Nanobody edits against the UPF0148 protein APE_0207

The binder covered a surface of the Aeropyrum UPF0148 protein APE_0207 made up of a proline-containing loop, an exposed strand and one side of an acidic helix. It was a nanobody, and its third binding loop, CDR3, paired with the strand through backbone hydrogen bonds and reached across to the helix. Every structure and binding outcome here came from computed interfaces, and none from measurement.

Target sequence: MGGEGPGSDDIVKKMAQLMMQGAVMLDKTCPADGLPLFKLKTGDVVCPVHGKVVIVASDEEARDVEVEEIIREVRYRAARNVMKGLEEDNVDTVSKWLGVLETAERILAIRRGSRQGQGSVRGEGRESK

Starting nanobody: QVQLVESGGGLVQAGGSLTLSCVASGRTFSSYDFGWFRQAPGKEREFVAAIDPSGIYINYADSVKGRFTISRDDAKNTVYLQMNSLKPEETAVYYCAAFRIRGLFGGNIIIVYWGQGTQVTVSS

Predicted starting complex, target first:
């Protein structure tokens, strides 16, 4: 858990693959292993060993991230199930999953708006040191 | 939540040794990974060493390999950093960090809790 599983050659190969795919090496490192972090074109941050990582400072932030990732997974599965319903000419399946997809997108949009300080008291730009 | 208190910093001559301690209070010590970081004036905080809950998986920054040793004593809720052959450029505030890695759909969350830091000054 948090280990140094792959060997040195494997790590170098993974970093090279990330850079060839357009990822940008950051000047920050993974807390668990000290390897450079990479930012993907998607905005995701990855460690060559741990894959996609989200670094947070509290249990509350971790829960917020977990909820958001659950909603993103719901969005992904809803879209896939819409396509399955289309393949089967099943309008009820398409209609149900379009509804789920819309709800997931709405939740994600609300969460983005709150983080961007739409009247938020704790706006993301008011960090205290 | 976990609170971390570092100790053992101070002034040491180049080539000398120092042992830092980090006492953790709060939640279950044995479930956390721990690490040591350092920050010299005007620089970003940098990774020094990390140790997993089992004590088996240990990582060091290249600059300290062979000279520094991280260890943990779960009975005392304490993490140690043994620093040997210290160099003047290793003058910094040293921070203990506790962290956990939790799985997600297609990724991981790393939750990091920081200590207050302890000053290490290496004189030439």

Numbering runs sequentially along each chain, without an antibody scheme. Edited residues are always the binder's. Each variant was made from, and compared with, the best design so far, called the baseline.

1. In CDR3, Gly106, which grazed target Lys52, was changed to Tyr, and Ile111, which lay against target Val56, Ser58 and Ala62, to Ala. The variant was predicted to bind more weakly. Tyr106 hydrogen-bonded to target Glu73, but Ala111 hardly reached Val56. The lost nonpolar contact probably outweighed the new bond.

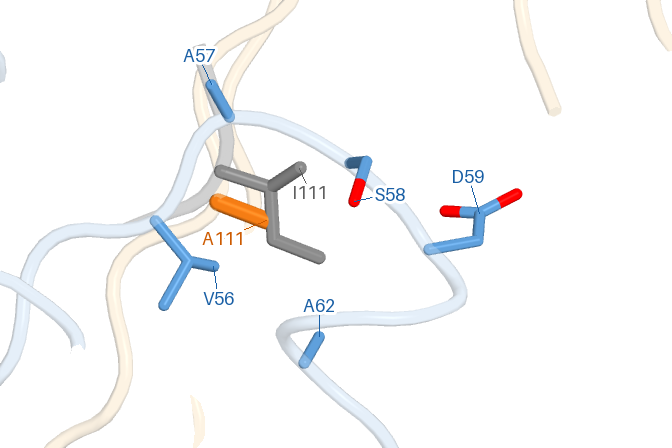
Ile111 to Ala near target Val56, Ser58 and Ala62, with the old side chain gray, the new one orange and target residues blue. These views use one predicted model apiece and draw its polar contacts as dashes; the discussion ignores those that don't recur across predictions.

2. Ile101 to Tyr and Val112 to Tyr altered CDR3 residues touching target His50 and Pro31, respectively; the Val112 backbone also paired with target Val56. A large destabilization of the complex was predicted. No reliable binding position emerged, so crowding by either ring was only a possible explanation.

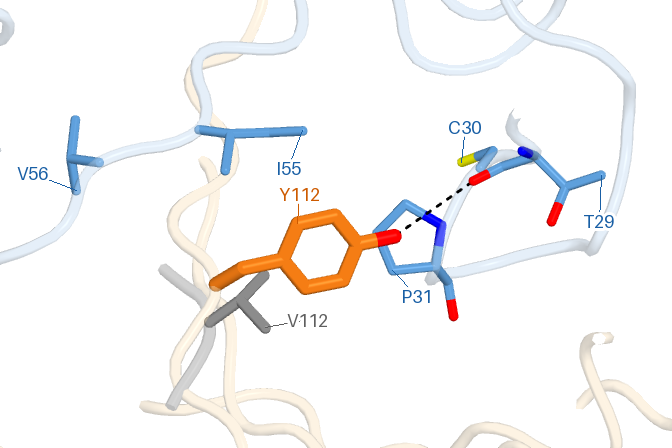
Val112 to Tyr near target Pro31, Ile55 and Val56.

3. The binder's Asp33, in CDR1 and without steady target contact, became Trp, while Phe105, resting on target Ile70 and Glu73, became Asn. Predicted binding weakened. Trp33 reached target Ala32 and Asn105 hydrogen-bonded to Glu73, but the Ile70 contact disappeared. A small amide probably covered this part of the helix less well than a ring.

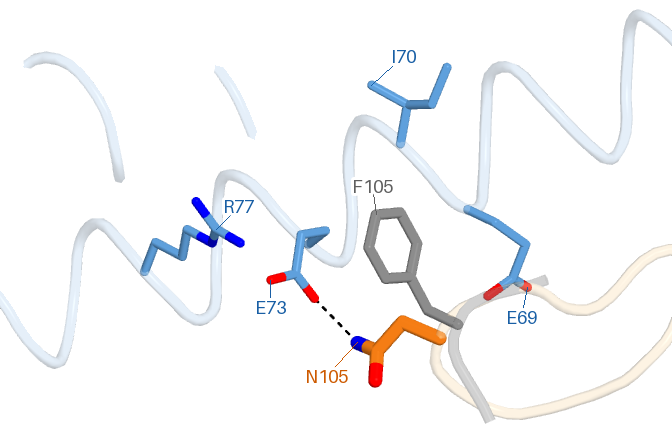
Phe105 to Asn near target Ile70 and Glu73.

4. Asn59 to Trp replaced a CDR2 residue that touched target Asp33 and hydrogen-bonded to the backbone of target Ala32. Phe105, on target Ile70 and Glu73, also became Trp. Together they were predicted to destabilize the complex. Trp105 kept both partners, whereas Trp59 kept only Asp33, and binder Ile110 traded target Pro31 for Ile55. A poorer fit to the target loop may have been responsible.

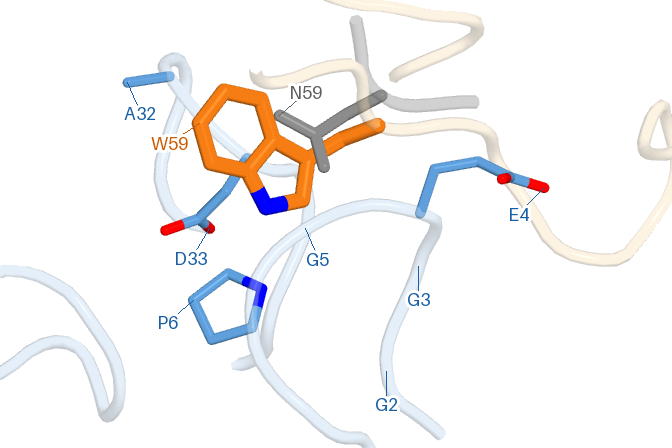
Asn59 to Trp near target Ala32 and Asp33.

5. Leu104, against target Glu66 and Glu69, became Met, and Phe105, against target Ile70 and Glu73, became Arg. This variant was predicted to bind more weakly. Met104 touched target Val54, Val65 and Glu69, and Arg105 formed a salt bridge with Glu73 but left Ile70. An exposed charge pair, which competes with water, may not have made up for the ring.

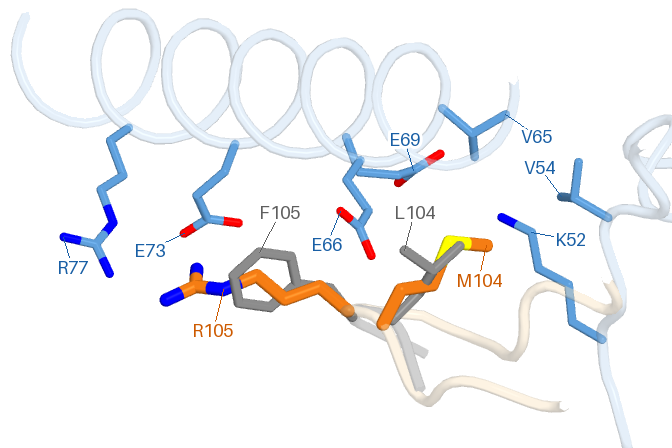
Leu104 to Met and Phe105 to Arg near target Val54, Val65, Glu69 and Glu73.

6. Ile58 to Asn changed a CDR2 residue with no steady contact, and Tyr113 to Arg changed a CDR3 residue hydrogen-bonded to target Asp59. The prediction was a less stable complex. Asn58 found no partner, and Arg113 merely brushed target Ala57. Despite its complementary charge, it did not pair with Asp59, and losing that bond was the likely cost.

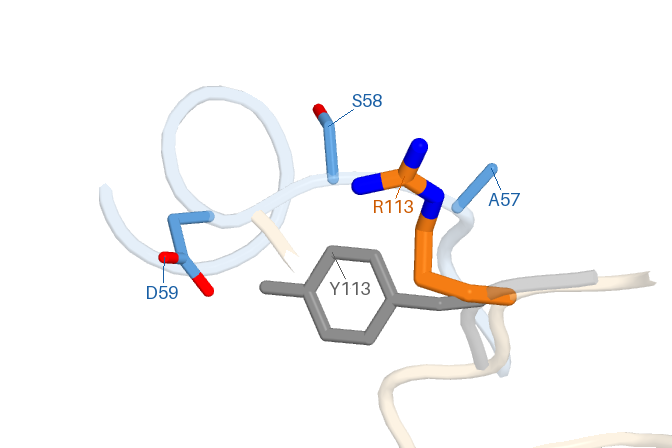
Tyr113 to Arg near target Ala57 and Asp59.

7. Leu104 and Phe105, on the target helix, each became Tyr, as did Asn108, which hydrogen-bonded to the backbone of target His50 and paired with target Lys52 and Val54. Weaker binding was predicted. Tyr104 touched target Glu69 and Ile70, while Tyr105 retained only Glu73. Tyr108 preserved the strand pairing but lay against His50 without the hydrogen bond, which may have contributed.

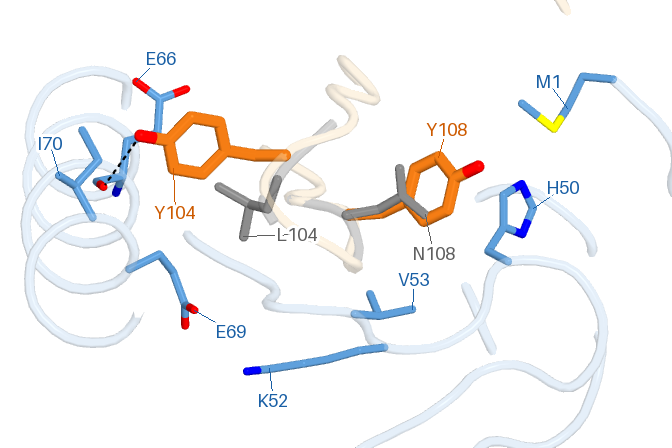
Asn108 to Tyr and Leu104 to Tyr near target His50, Lys52, Glu69 and Ile70.

8. Gly106, beside target Lys52, became Arg; Ile109, on target Ala62, Val65 and Glu66, became Leu; and Val112, on target Pro31, became Ile. The variant was predicted to bind more tightly and became the baseline. Leu109 added target Val54 and Val56, and Ile112 added target Ile55. Arg106 made a backbone hydrogen bond with target Glu69, though it sat near the like charge of Lys52. Fuller nonpolar coverage of the strand plausibly helped, but no edit was isolated.

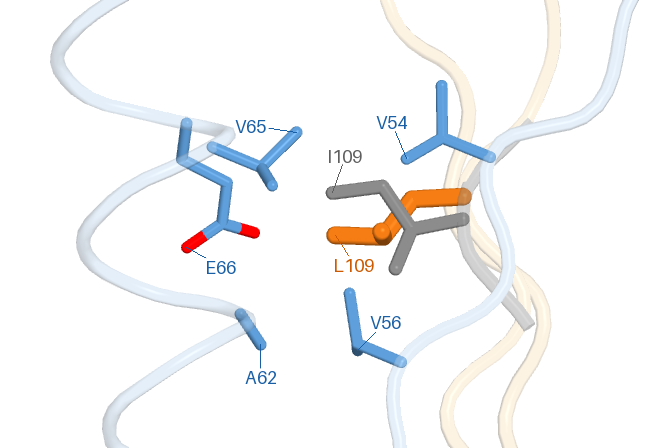
Ile109 to Leu near target Val54, Val56, Ala62, Val65 and Glu66.

9. Asn59 to His, Ile110 to Tyr and Ile111 to His were combined. Asn59 had touched target Asp33; Ile110, target Pro31, Val53 and Ile55; and Ile111, target Val56 and Ala62. Predicted binding was far weaker. His59 hydrogen-bonded to the backbone of target Ala32, which Tyr110 also reached. However, His111 left Ala62 for target Ala57, Ser58 and Asp59, and binder Tyr113 lost its hold on Asp59. The rings may have fitted poorly along the paired strand.

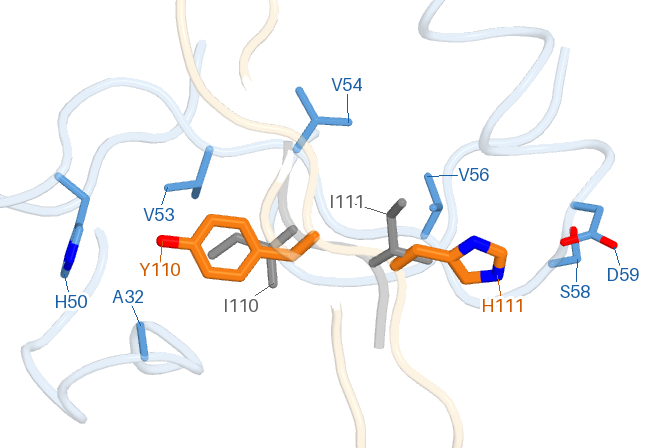
Ile110 to Tyr and Ile111 to His near target Ala32, Val53, Val56 and Asp59.

10. Binder Asp33, without a steady partner, became Asn; Ile111, on target Val56 and Ala62, became Leu; and Ile112, on target Pro31 and Ile55, became Glu. These edits were predicted to destabilize the complex. Asn33 stayed free, and Leu111 touched target Val56, Ala57 and Ser58. Glu112 kept its backbone pairing but lost Pro31, suggesting that a carboxylate suited this nonpolar patch poorly.

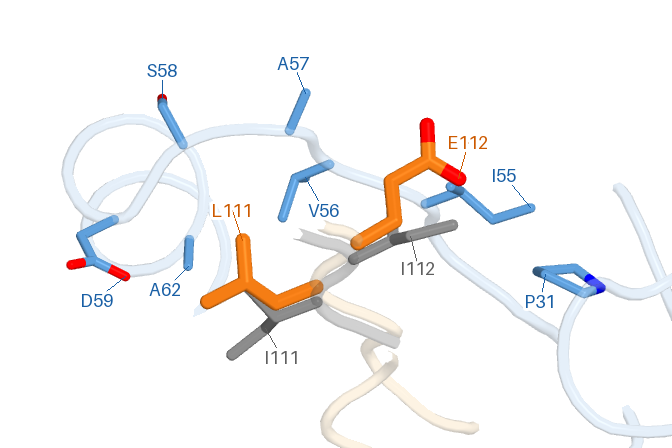
Ile112 to Glu and Ile111 to Leu near target Pro31, Ile55, Val56 and Ala57.

11. Asp33 to Asn and Ile111 to Leu were repeated, with Ile112 left on target Pro31 and Ile55. The pair was predicted to stabilize the complex and was carried forward, identifying Glu112 as the preceding variant's liability. Leu111 kept target Val56 and Ala62 and added Ala57, Ser58 and Asp59, while binder Asn59 regained its bond to target Ala32. Leucine's reach probably helped, although Asn33, still without a partner, also removed a negative charge near an acidic surface.

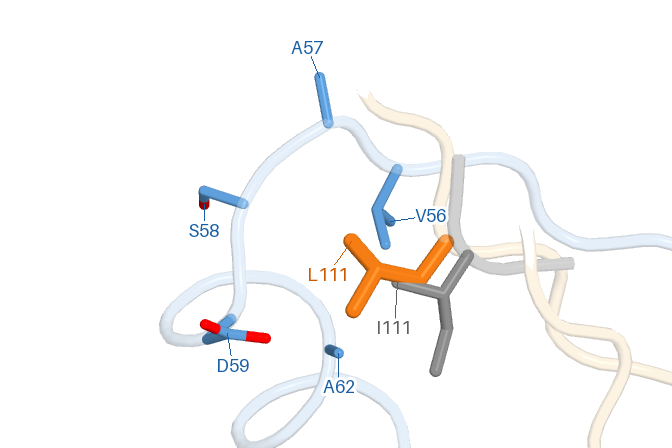
Ile111 to Leu near target Val56, Ala57, Ser58, Asp59 and Ala62.

12. Phe99, on target Pro31 and Ala32, became Glu; Phe105, on target Ile70 and Glu73, became Leu; and Gly107, just touching target Lys52, became Pro. The variant was predicted to bind far more weakly. Its placement was too uncertain to assign contacts. Charge beside Pro31, a lost ring or a stiffened CDR3 could each have contributed.

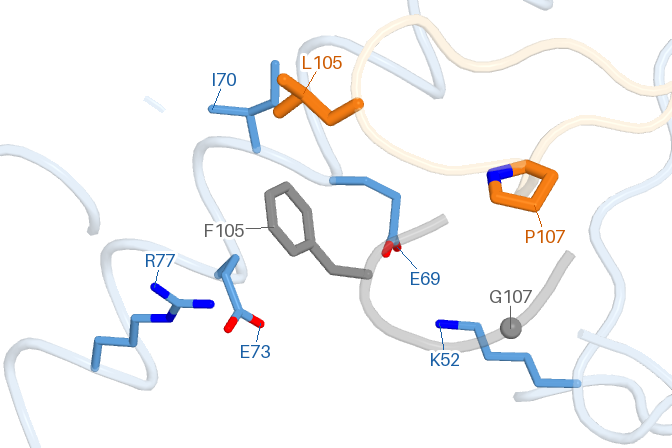
Phe105 to Leu and Gly107 to Pro, overlaid on the baseline's pose, near target Lys52, Ile70 and Glu73.

13. Leu104, on target Glu69, and Leu111, spanning target Val56 to Asp59 and Ala62, each became Ile. A less stable complex was predicted. Ile104 kept Glu69, but Ile111 retained only Val56 and Ala62. Binder Phe105 moved from target Ile70 to Tyr76, and binder Arg106 lost the Glu73 salt bridge and Tyr76 contact it had in this baseline. Branching nearer the backbone may have shortened the reach at 111 and shifted the loop.

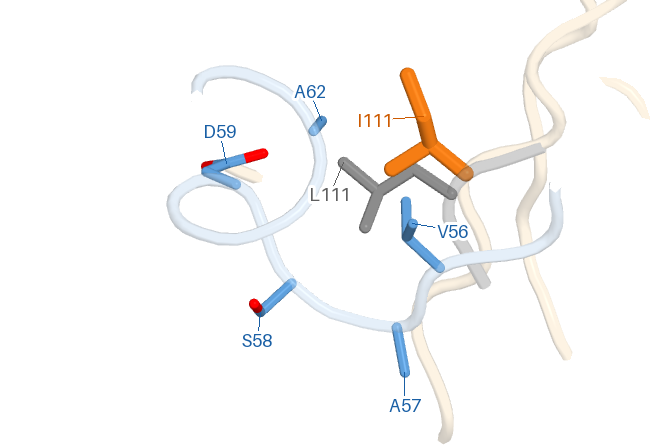
Leu111 to Ile near target Val56, Ser58, Asp59 and Ala62.

14. Leu104 to Ser, Arg106 to Gln and Ile112 to Asp replaced residues contacting target Glu69, Glu73 with Tyr76, and Pro31, respectively. Predicted binding became much weaker, and no dependable arrangement of the complex was found. Asp112 may have repeated the problem of Glu112, although the other edits also removed nonpolar bulk and positive charge from the helix contact.

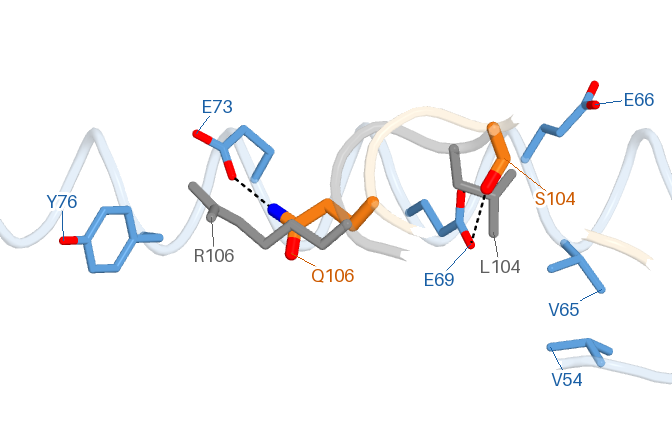
Arg106 to Gln and Leu104 to Ser near target Glu69, Glu73 and Tyr76.

15. Ile101, lightly touching target Ala32 and His50, became Asn, and Arg106, salt-bridged to target Glu73 and lying on Tyr76, became Tyr. The edits were predicted to destabilize the complex greatly. Asn101 had no steady contact, and Tyr106 offered only a hydrogen bond to Glu73. The acidic helix probably favored the positive charge, though Ile101 may also have supported the loop.

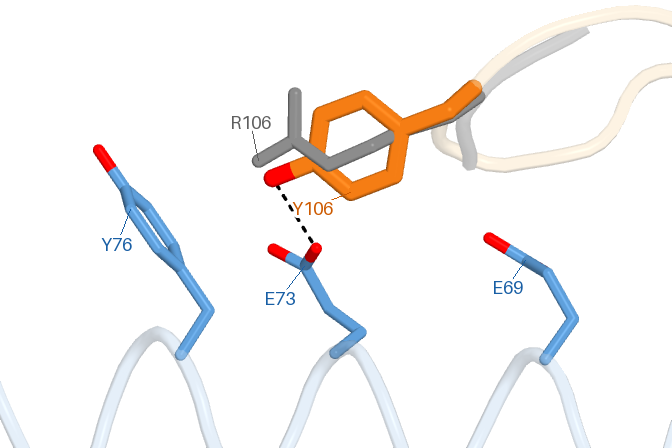
Arg106 to Tyr near target Glu73 and Tyr76.

16. In CDR3, Phe99, on target Pro31 and Ala32, became Ile, and Gly103, with no steady contact, became Lys. Tighter binding was predicted, making this the baseline. Ile99 touched only Pro31 and Lys103 had no partner. Elsewhere, binder Glu44 gained a salt bridge with target Lys28 and Ile112 touched target Ile55, while binder Asn59 lost its Ala32 bond and Leu111 left target Asp59. These mixed changes did not clearly explain the gain; long-range attraction between Lys103 and the acidic helix was one possibility.

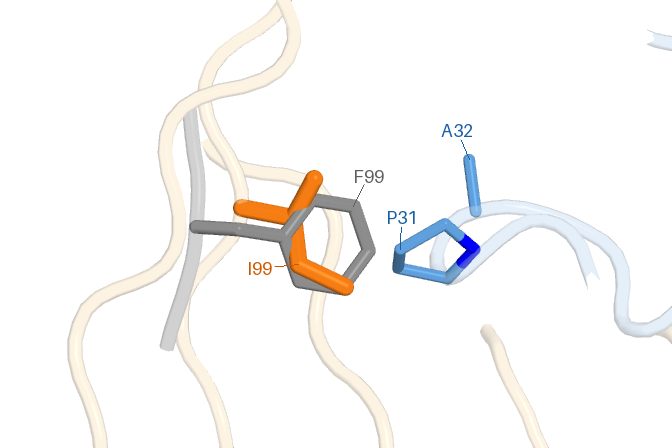
Phe99 to Ile near target Pro31 and Ala32.

17. In CDR2, Pro53, without steady contact, became Lys, and Tyr57, on target Glu4, became Thr. Ile112, on target Pro31 and Ile55, returned to Val. Predicted binding was essentially unchanged, and the baseline was kept. Neither CDR2 replacement held the target, and Val112 retained Pro31 and its backbone pairing. The lost Glu4 and Ile55 contacts were apparently minor, or were offset.

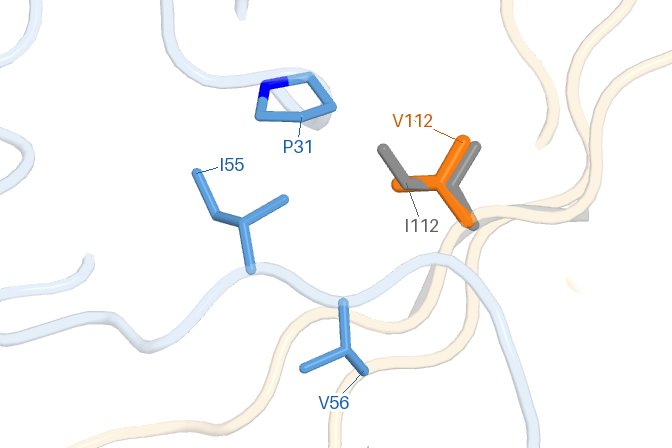
Ile112 to Val near target Pro31, Ile55 and Val56.

18. Asn108, bonded to the backbone of target His50, Lys52 and Val54, became Ser, and Leu111, on target Val56, Ala57 and Ser58, became Phe. The variant was predicted to bind much more weakly. The binder shifted, and Ser108 lost the Val54 pairing. Phe111 lay against target Val54, Val56, Ala62 and Val65, while binder Leu109 left Val54 and Val56. The ring may have displaced Leu109 and disturbed the strand pairing.

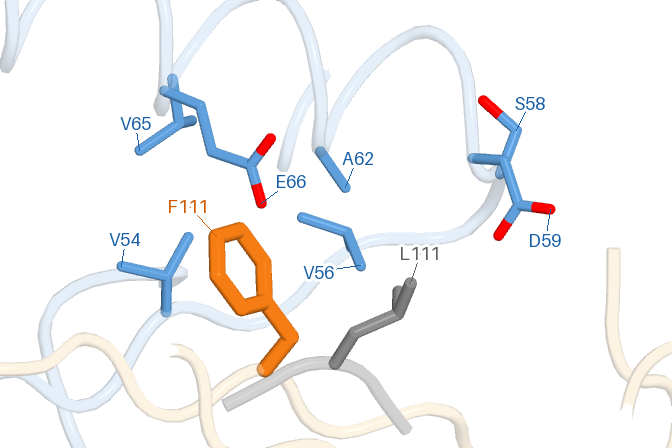
Leu111 to Phe near target Val54, Val56, Ala62 and Val65.

The best design was variant 16, carrying Asp33 to Asn, Phe99 to Ile, Gly103 to Lys, Gly106 to Arg, Ile109 to Leu, Ile111 to Leu and Val112 to Ile. It was predicted, with a confidently modelled interface, to bind far more tightly than the starting nanobody.

Final nanobody: QVQLVESGGGLVQAGGSLTLSCVASGRTFSSYNFGWFRQAPGKEREFVAAIDPSGIYINYADSVKGRFTISRDDAKNTVYLQMNSLKPEETAVYYCAAIRIRKLFRGNLILIYWGQGTQVTVSS

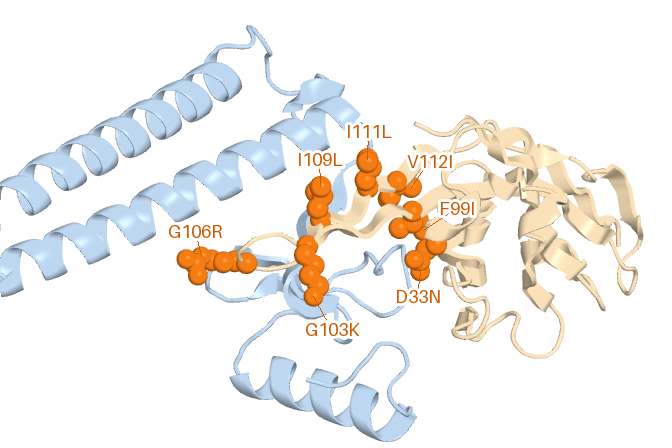
The whole final complex, with the target pale blue, the binder pale orange and side chains that differ from the start as orange spheres.

Against this target, the predictions favored a CDR3 whose residues 108, 110 and 112 paired with the backbone of target Lys52, Val54 and Val56. Aliphatic side chains suited this stretch: Leu109 and Leu111 where strand met helix, and Ile110 and Ile or Val at 112 beside target Pro31, which Ile99 also covered. On the helix, the favored combination was Leu104 at target Glu69, Phe105 at Ile70 and Glu73, and arginines at 102 and 106 pairing with Glu66 and Glu73. Asn108 and Tyr113 supplied hydrogen bonds to target His50 and Asp59.

Most edits were tested in groups, and only Glu112 was isolated as unfavorable. With that caution, the predictions argued against acidic residues beside target Pro31, aromatic rings at binder positions 110 to 112, shrinking residue 111, and giving up Phe105 or Arg106.